Designing a Minibinder for Paenibacillaceae Thiamine Diphosphokinase

The target is thiamine diphosphokinase from Paenibacillaceae, and the binder is a helical protein of 92 residues. All structures and binding effects here are inferred by computation, not observed in experiments.

Target sequence: MMKKRAIVFSGGRLNEEDLQQIQPDDFIIGADKGALFLIEHGITPHVSVGDFDSITSEEQEQVKSASQRMIACDPVHKDLTDTELALEIAMEEQVDHVLFLGVTGTRMDHTLANVQILVRAMQHHISCAIMDAHNYIELTESTLEIQPMGYTYTSLIPMTAEVTGIQLEGFMYPLHNATLKMGQSRGVSNKLTAAKGTISIKSGLLLVIQSKD

Starting binder sequence: SRIIKEILQQILINLVNIFSQAKKEGASKELIEAISHMKNLLFEVARENELQSFKDFLKEIKRLGLDKLPAFKKVVKLTKELIKEKEIEDAQ

The predicted pose of the binder on its target:
Amino acid sequence: MMKKRAIVFSGGRLNEEDLQQIQPDDFIIGADKGALFLIEHGITPHVSVGDFDSITSEEQEQVKSASQRMIACDPVHKDLTDTELALEIAMEEQVDHVLFLGVTGTRMDHTLANVQILVRAMQHHISCAIMDAHNYIELTESTLEIQPMGYTYTSLIPMTAEVTGIQLEGFMYPLHNATLKMGQSRGVSNKLTAAKGTISIKSGLLLVIQSKD
Amino acid sequence: SRIIKEILQQILINLVNIFSQAKKEGASKELIEAISHMKNLLFEVARENELQSFKDFLKEIKRLGLDKLPAFKKVVKLTKELIKEKEIEDAQ
């Protein structure tokens, strides 16, 4: 059975190089300004979603006319952000993985809220990652394998008060049954040294960030 | 197959680059729209994953005259390779 992926372009920072992340069999979702970005680059999203309050009426017509489907929500009454709604749409498509682009690089409150969407995806048992020009961001409550992807660093950031039973293999600074606590910088700027890295934990939620300058 | 997916990926990357270069050079609206059409058709063709769809993709390149553009030389070559690989896969 082939792995099915959704790729989401949201309204934060996007670059033309982000278009290279699209695979031909992706389910393509444009959220807010991300929908306009795709259309301006000659790519028709399968779904465009959001309240579209950050673009002009002319731009909204471009999105409507160019999208296969458009889901506009009432900005006064909506319960979900555009990025959260994009995750809901991806789950309806029964994908195995969701990749978010354009969810970082602007307001920090938006960035932090978007990182928390990884927790929502995990609660629904959907594999999910966030990517930007410098970062590839994943969340785990159990085990994660890391392949070389051209990043320099791998950092571990607790998303719960504690993350326990951490086993880190294939990295420059291994860990064996370690505990990381929120507020500590331990686990930041590690490096993959083997053909693959294995990260496992016993309890907690661990953010795993591969990054480069 | 993995080989078919890889060829489709290469076609997509080339079409994205062709679009970007054409926009930068101030290409006609008609050419820009033709390139966009081919990119969006590629997503449909990849989802269908059928030999006839791959052949129709090549026919559409030729119908729009894109095969006569130097920028499309690699896309045409890759599309022919795609068709050949699908014929091999279907024969198995």
């Amino acid at each position: 059975m082939m792995k099915k992926r959704a790729i989401v372009f949201s309204g934060g920072r996007l670059n033309e190089e982000d278009l290279q992340q699209i695979q031909p069999d992706d389910f393509i979702i444009g959220a807010d300004k991300g929908a306009l970005f795709l259309i301006e680059h000659g790519i028709t999203p399968h779904v465009s979603v959001g309240d579209f309050d950050s673009i002009t009426s002319e731009e909204q017509e471009q999105v409507k006319s160019a999208s296969q489907r458009m889901i506009a929500c009432d900005p006064v009454h909506k319960d979900l952000t555009d990025t959260e709604l994009a995750l809901e749409i991806a789950m309806e498509e029964q994908v195995d993985h969701v990749l978010f682009l354009g969810v970082t690089g602007t307001r920090m409150d938006h960035t932090l809220a978007n990182v928390q969407i990884l927790v929502r995806a995990m609660q629904h048992h959907i594999s999910c990652a966030i990517m930007d020009a410098h970062n590839y961001i994943e969340l785990t409550e159990s085990t994660l394998e890391i392949q070389p992807m051209g990043y320099t660093y791998t950092s571990l950031i607790p998303m719960t008060a504690e993350v326990t039973g951490i086993q880190l293999e294939g990295f420059m600074y291994p860990l064996h049954n370690a505990t990381l606590k929120m507020g500590q910088s331990r686990g930041v700027s590690n490096k993959l040294t083997a053909a693959k890295g294995t990260i496992s934990i016993k309890s907690g939620l661990l953010l795993v960030i591969q990054s480069k300058d | 197959s993995r080989i078919i997916k890889e060829i489709l990926q290469q076609i997509l990357i080339n079409l994205v680059n062709i679009f970007s270069q054409a926009k930068k050079e101030g290409a006609s609206k008609e050419l820009i729209e033709a390139i966009s059409h081919m990119k969006n058709l590629l997503f449909e063709v990849a989802r269908e994953n059928e030999l006839q769809s791959f052949k129709d993709f090549l026919k559409e390149i030729k119908r729009l005259g894109l095969d006569k553009l130097p920028a499309f030389k690699k896309v045409v070559k890759l599309t022919k390779e795609l068709i050949k690989e699908k014929e091999i896969e279907d024969a198995q």

The starting design lays two helices across a surface made largely of loops. On binder helix 1, L8, L12 and V16 cover target L19, I22 and P24, while binder F19 rests against target H41 and G42. Binder Q9 hydrogen-bonds to the backbone of target I22, and binder S20 to target E16.

On binder helix 2, F43 sits among target I22, P24, I28 and I43, and binder A46 also touches target P24. Binder S36, K39 and N40 meet the target stretch from H41 to T44. Each mutant is built from and compared with the working design, the best so far, and all substitutions are in the binder.

1. L12I is expected to reduce affinity sharply. Leucine touches target I22 and P24, whereas isoleucine reaches only P24, and several other contacts rearrange. Branching next to the backbone probably fits this spot less well, even with hydrophobicity preserved.

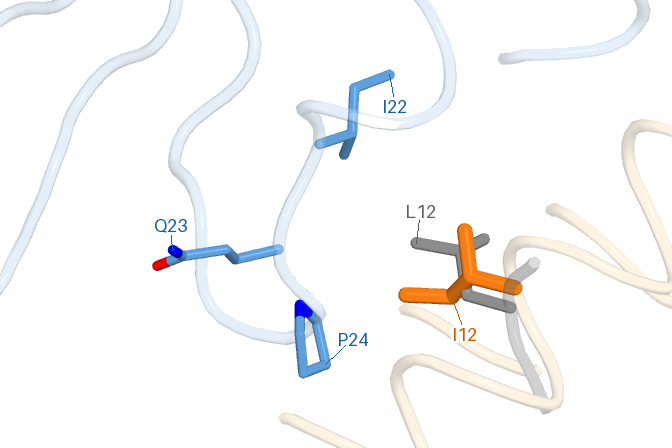
L12I beside target I22, Q23 and P24, with the old side chain gray, the new one orange and target residues blue. In every panel, a dashed line is a polar contact in that particular model; the discussion ignores those that don't recur across predictions.

2. S36T with N40E gives a poorer predicted binder. Threonine only grazes target G42. Glutamate keeps a hydrogen bond to target T44 but loses those to the backbone of G42 and T44. Unlike asparagine, it has no side-chain hydrogen to donate, which may matter, although either substitution could be responsible.

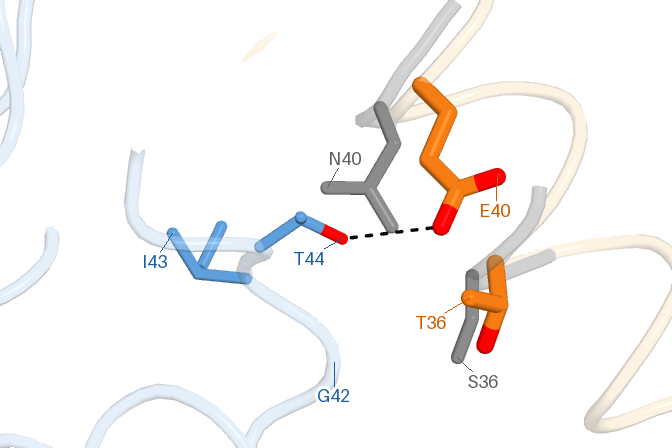
S36T and N40E with target G42, I43 and T44.

3. L8Y is predicted to be very harmful. Leucine lies against target P24, and with tyrosine the binder can no longer be placed reliably. The larger, rigid ring may not fit beside the proline.

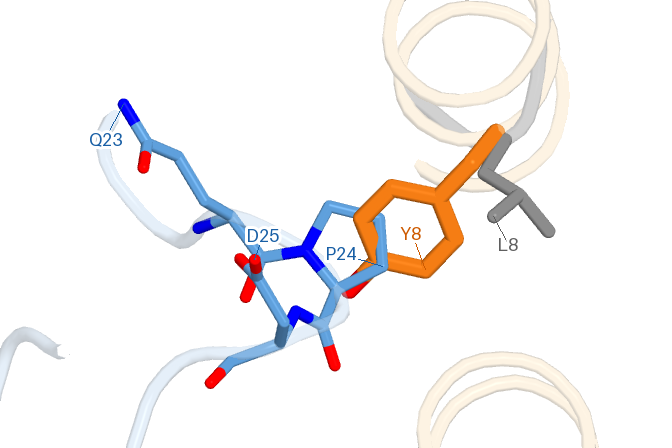
L8Y, laid onto the earlier design's pose, with target Q23, P24 and D25.

4. With F43R, predicted binding is greatly reduced. Phenylalanine occupies the nonpolar patch of target I22, P24, I28 and I43. The mutant's placement is uncertain, but burying a charge among these residues is likely to be costly.

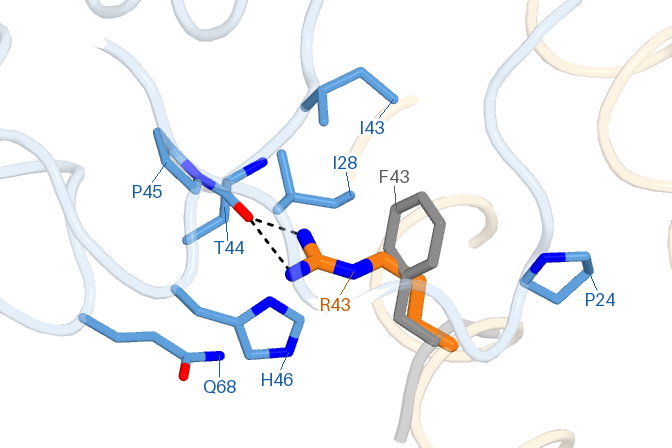
F43R with nearby target residues, including P24, I28, I43 and H46.

5. F19T is expected to hurt badly. The original ring leans on target H41 and G42, and the mutant yields no dependable model of the complex. Threonine is probably too small to cover that surface.

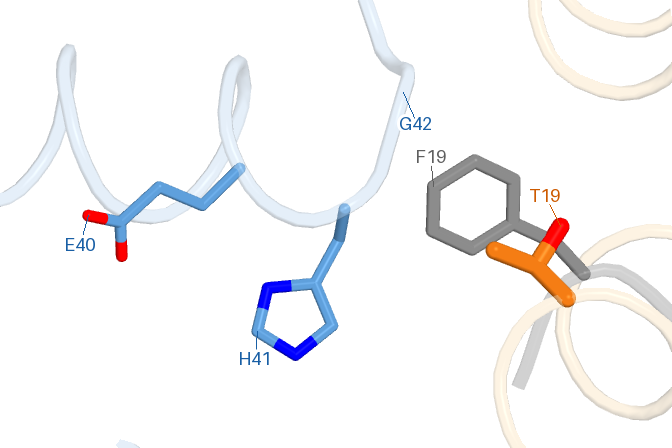
F19T with target E40, H41 and G42.

6. L8V makes a much poorer predicted binder. No convincing binding arrangement emerges, so the explanation is tentative: the shorter valine may meet target P24 less well than leucine does.

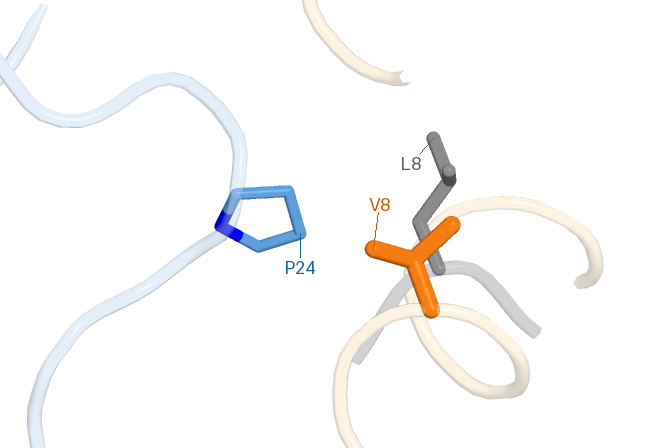
L8V beside target P24.

7. K39Q is expected to enhance affinity. Glutamine keeps lysine's hydrogen bond to the backbone of target H41 but gives up its contact with G42, while binder S36 gains a hydrogen bond to that glycine's backbone. A neutral amide may sit more comfortably along this stretch. This mutant becomes the working design.

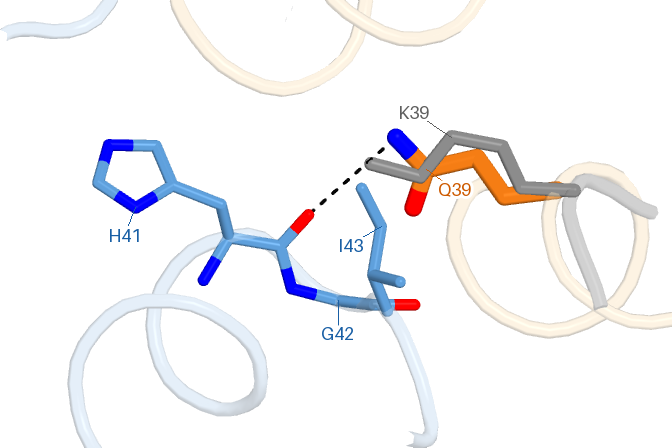
K39Q with target H41, G42 and I43.

8. L31D with F43L leaves predicted binding essentially unchanged. Binder position 31 has no lasting target contact before or after. Leucine at 43 loses target I22 but retains P24, I28 and I43, the last of which binder Q39 now touches too. The aromatic ring appears dispensable, but the working design stays as it is.

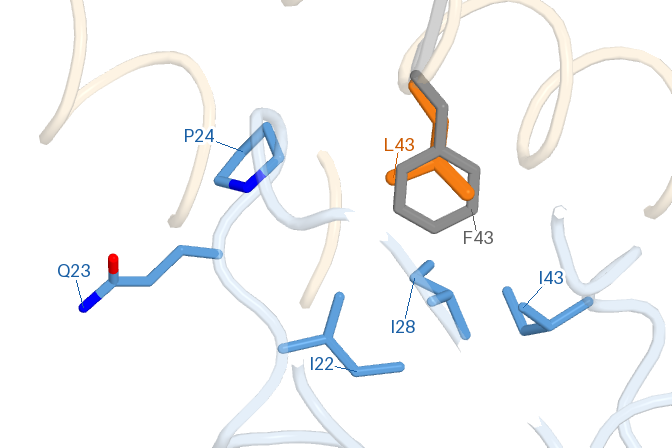
F43L with target I22, Q23, P24, I28 and I43.

9. L8V, now in the design carrying K39Q, is predicted to be strongly harmful. Valine touches target P24 just as leucine does, so the contacts do not explain the loss. Valine's weaker tendency to form a helix may contribute.

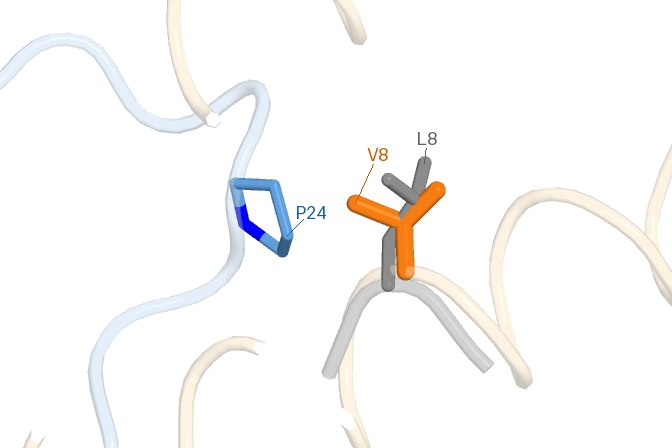
L8V next to target P24.

10. F19I and K24A together are expected to reduce affinity greatly. Beforehand, binder F19 covers target E40, H41 and G42, while binder K24 only brushes target E16. Afterwards, the binder's position is unresolved. Loss of the ring is the likelier cause, given F19T, though this pair cannot establish it.

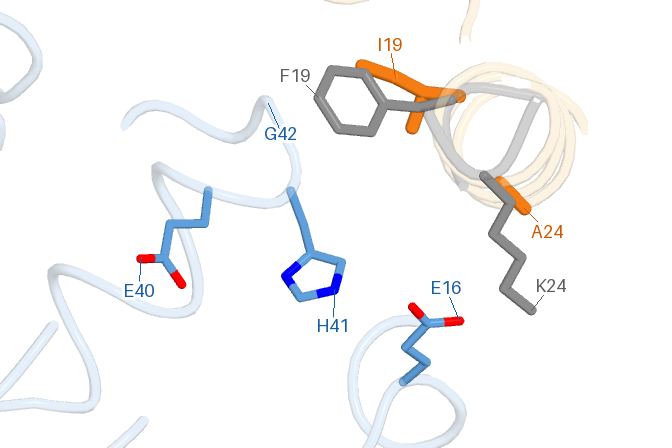
F19I and K24A with target E16, E40, H41 and G42.

11. Q39E is a far poorer predicted binder. Glutamine hydrogen-bonds to the backbone of target H41, and the glutamate version cannot be positioned with confidence. Lysine and glutamine can both donate to a backbone carbonyl. Glutamate cannot, and its charge may also be unwelcome near target E40.

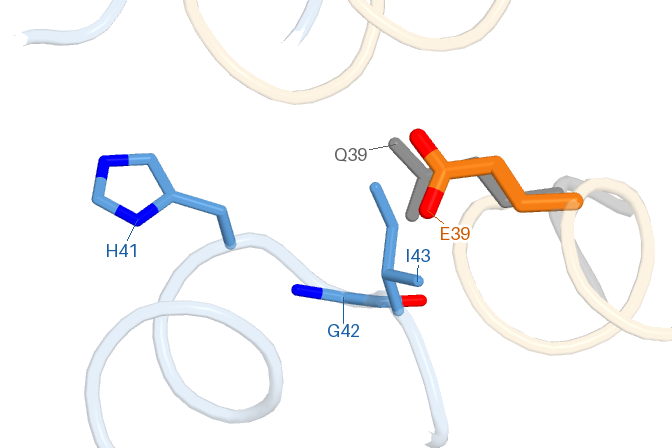
Q39E with target H41, G42 and I43.

12. V16L with F43L improves predicted binding. The longer side chain at 16 keeps target L19 and also reaches target I43, as does binder Q39. Leucine at 43 holds target P24 and I43 but releases I22 and I28. Since the earlier pair containing F43L is neutral, V16L may drive the gain, but it is not tested alone. Both substitutions enter the working design.

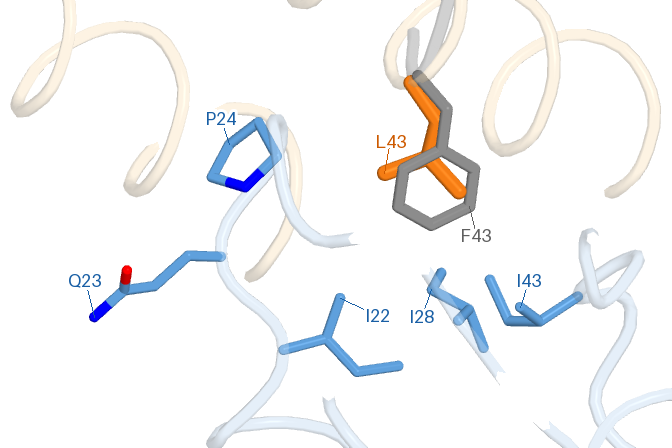
F43L among target I22, Q23, P24, I28 and I43.

13. L12I plus L16R is expected to hurt considerably. Binder position 12 trades target I22 for Q23 and P24, and arginine at 16 keeps target L19 but loses I43. Binder L43 also leaves target P24, and new contacts from binder K5 and Q39 evidently do not compensate. L12I alone is already costly in mutant 1, so arginine's share is unclear.

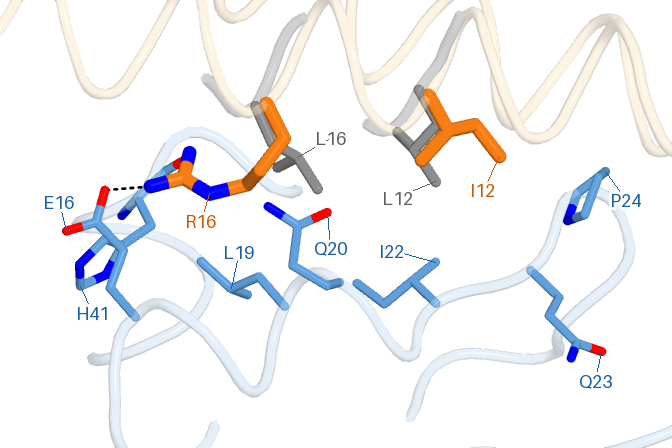
L12I and L16R with target residues including L19, I22, Q23 and P24.

14. With L58R, predicted binding is much reduced. Neither side chain at this helix 3 position makes sustained contact with the target, yet the binder shifts on its surface. Direct contacts offer no explanation, though arginine might disturb how the binder's helices pack together.

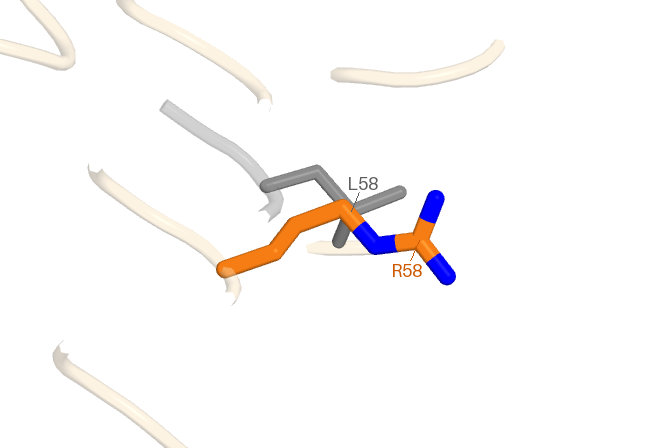
L58R, with the old binder laid onto the new pose and no target residue close enough to draw.

15. L12Q is predicted to be highly harmful. Glutamine still touches target I22, but binder L43 loses target I43. A polar amide is probably a poor replacement for leucine in these nonpolar surroundings.

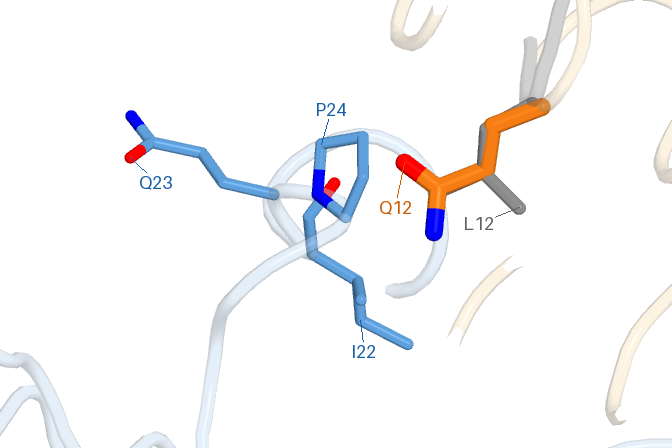
L12Q with target I22, Q23 and P24.

16. N40S is expected to reduce affinity substantially. Serine keeps a hydrogen bond to target T44, but loses asparagine's packing there and its bonds to the backbone of target G42 and T44. Those bonds also disappear with N40E, suggesting that both the reach and the chemistry of the amide matter.

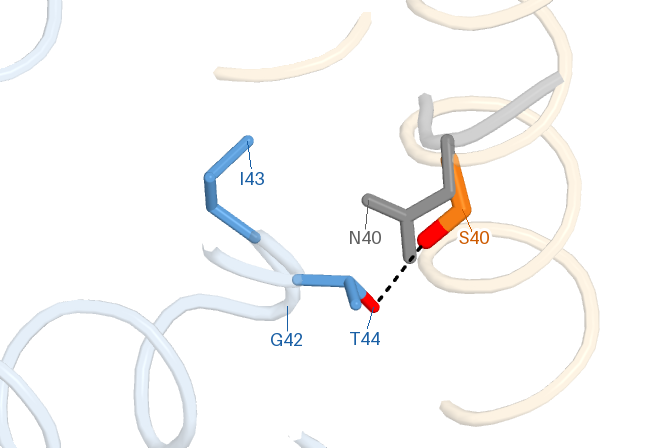
N40S with target G42, I43 and T44.

17. L12W is a better predicted binder. Where leucine touches only target I22, tryptophan spans I22, P24 and I43 and hydrogen-bonds to the backbone of target L19 and I22. Binder L16, Q39 and L43 relinquish target I43, while binder L16, L42 and L43 pick up target Q20, P24 and I28, respectively. The indole's broad face and NH donor seem well matched to a nonpolar patch edged by backbone. The working design takes on L12W.

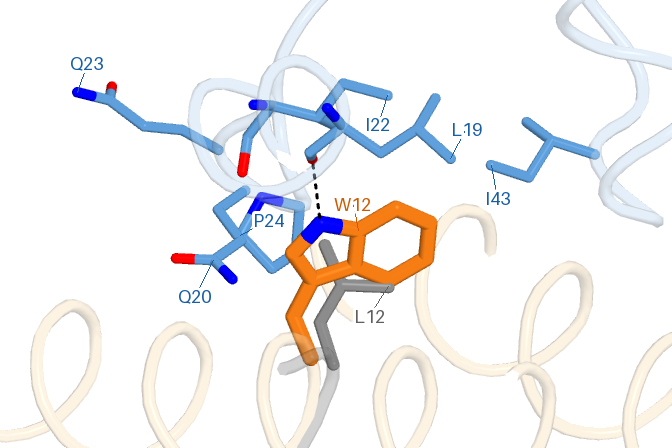
L12W with target L19, Q20, I22, Q23, P24 and I43.

18. N40A with L43Y is expected to hurt severely. Alanine loses all of asparagine's contacts, and tyrosine leaves target P24 and I28 for D25, D26 and H46. Binder K5 loses its salt bridge to target D25, binder W12 its contact with target P24, and binder S20 its bond to target E16. Binder R47 also approaches the like-charged target K4. The other substitutions at position 40 cast suspicion on N40A, but the two effects cannot be separated.

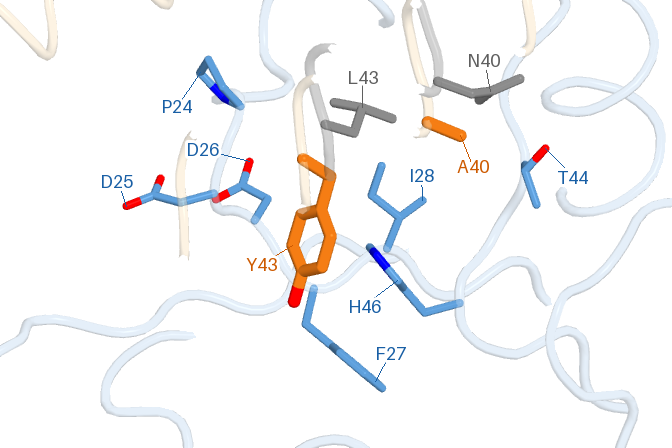
N40A and L43Y with target residues including P24, D25, D26, I28, T44 and H46.

The best design overall is mutant 17, which carries L12W, V16L, K39Q and F43L. It is a far better predicted binder than the starting design, and its interface is modelled with confidence.

Final binder sequence: SRIIKEILQQIWINLLNIFSQAKKEGASKELIEAISHMQNLLLEVARENELQSFKDFLKEIKRLGLDKLPAFKKVVKLTKELIKEKEIEDAQ

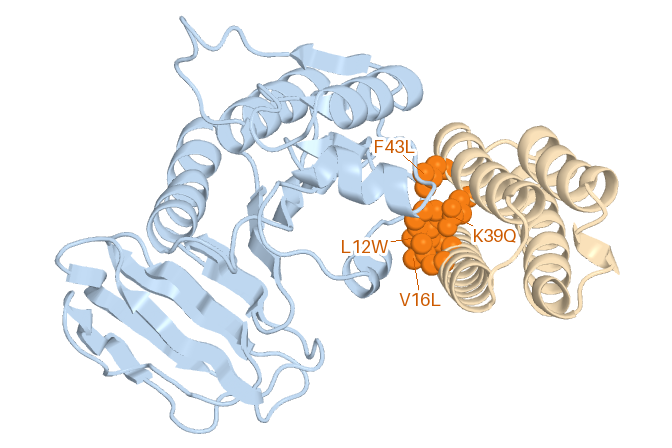
The final complex, with the target pale blue, the binder pale orange and side chains that differ from the start as orange spheres.

The predictions favor a binder that covers the nonpolar patch of target L19, I22, P24, I28 and I43 with closely fitting side chains. On the binder, that means tryptophan at 12, which combines packing with backbone hydrogen bonds, leucine at 8 against target P24, and leucines at 16 and 43, favored as a pair.

Along target H41 to T44, the predictions favor phenylalanine at binder position 19, asparagine at 40 to bond with the loop backbone, and neutral glutamine at 39, although that residue has no steady contact in the final model. Hydrogen bonds from binder Q9, S20 and S36 and the salt bridge from binder K5 to target D25 complete the polar contacts.

The models argue against isoleucine or glutamine at binder position 12, valine or tyrosine at 8, glutamate at 39 and arginine at 43, and against giving up the ring at 19 or the amide at 40. They also favor keeping leucine over arginine at 58, even though that position lies outside the interface.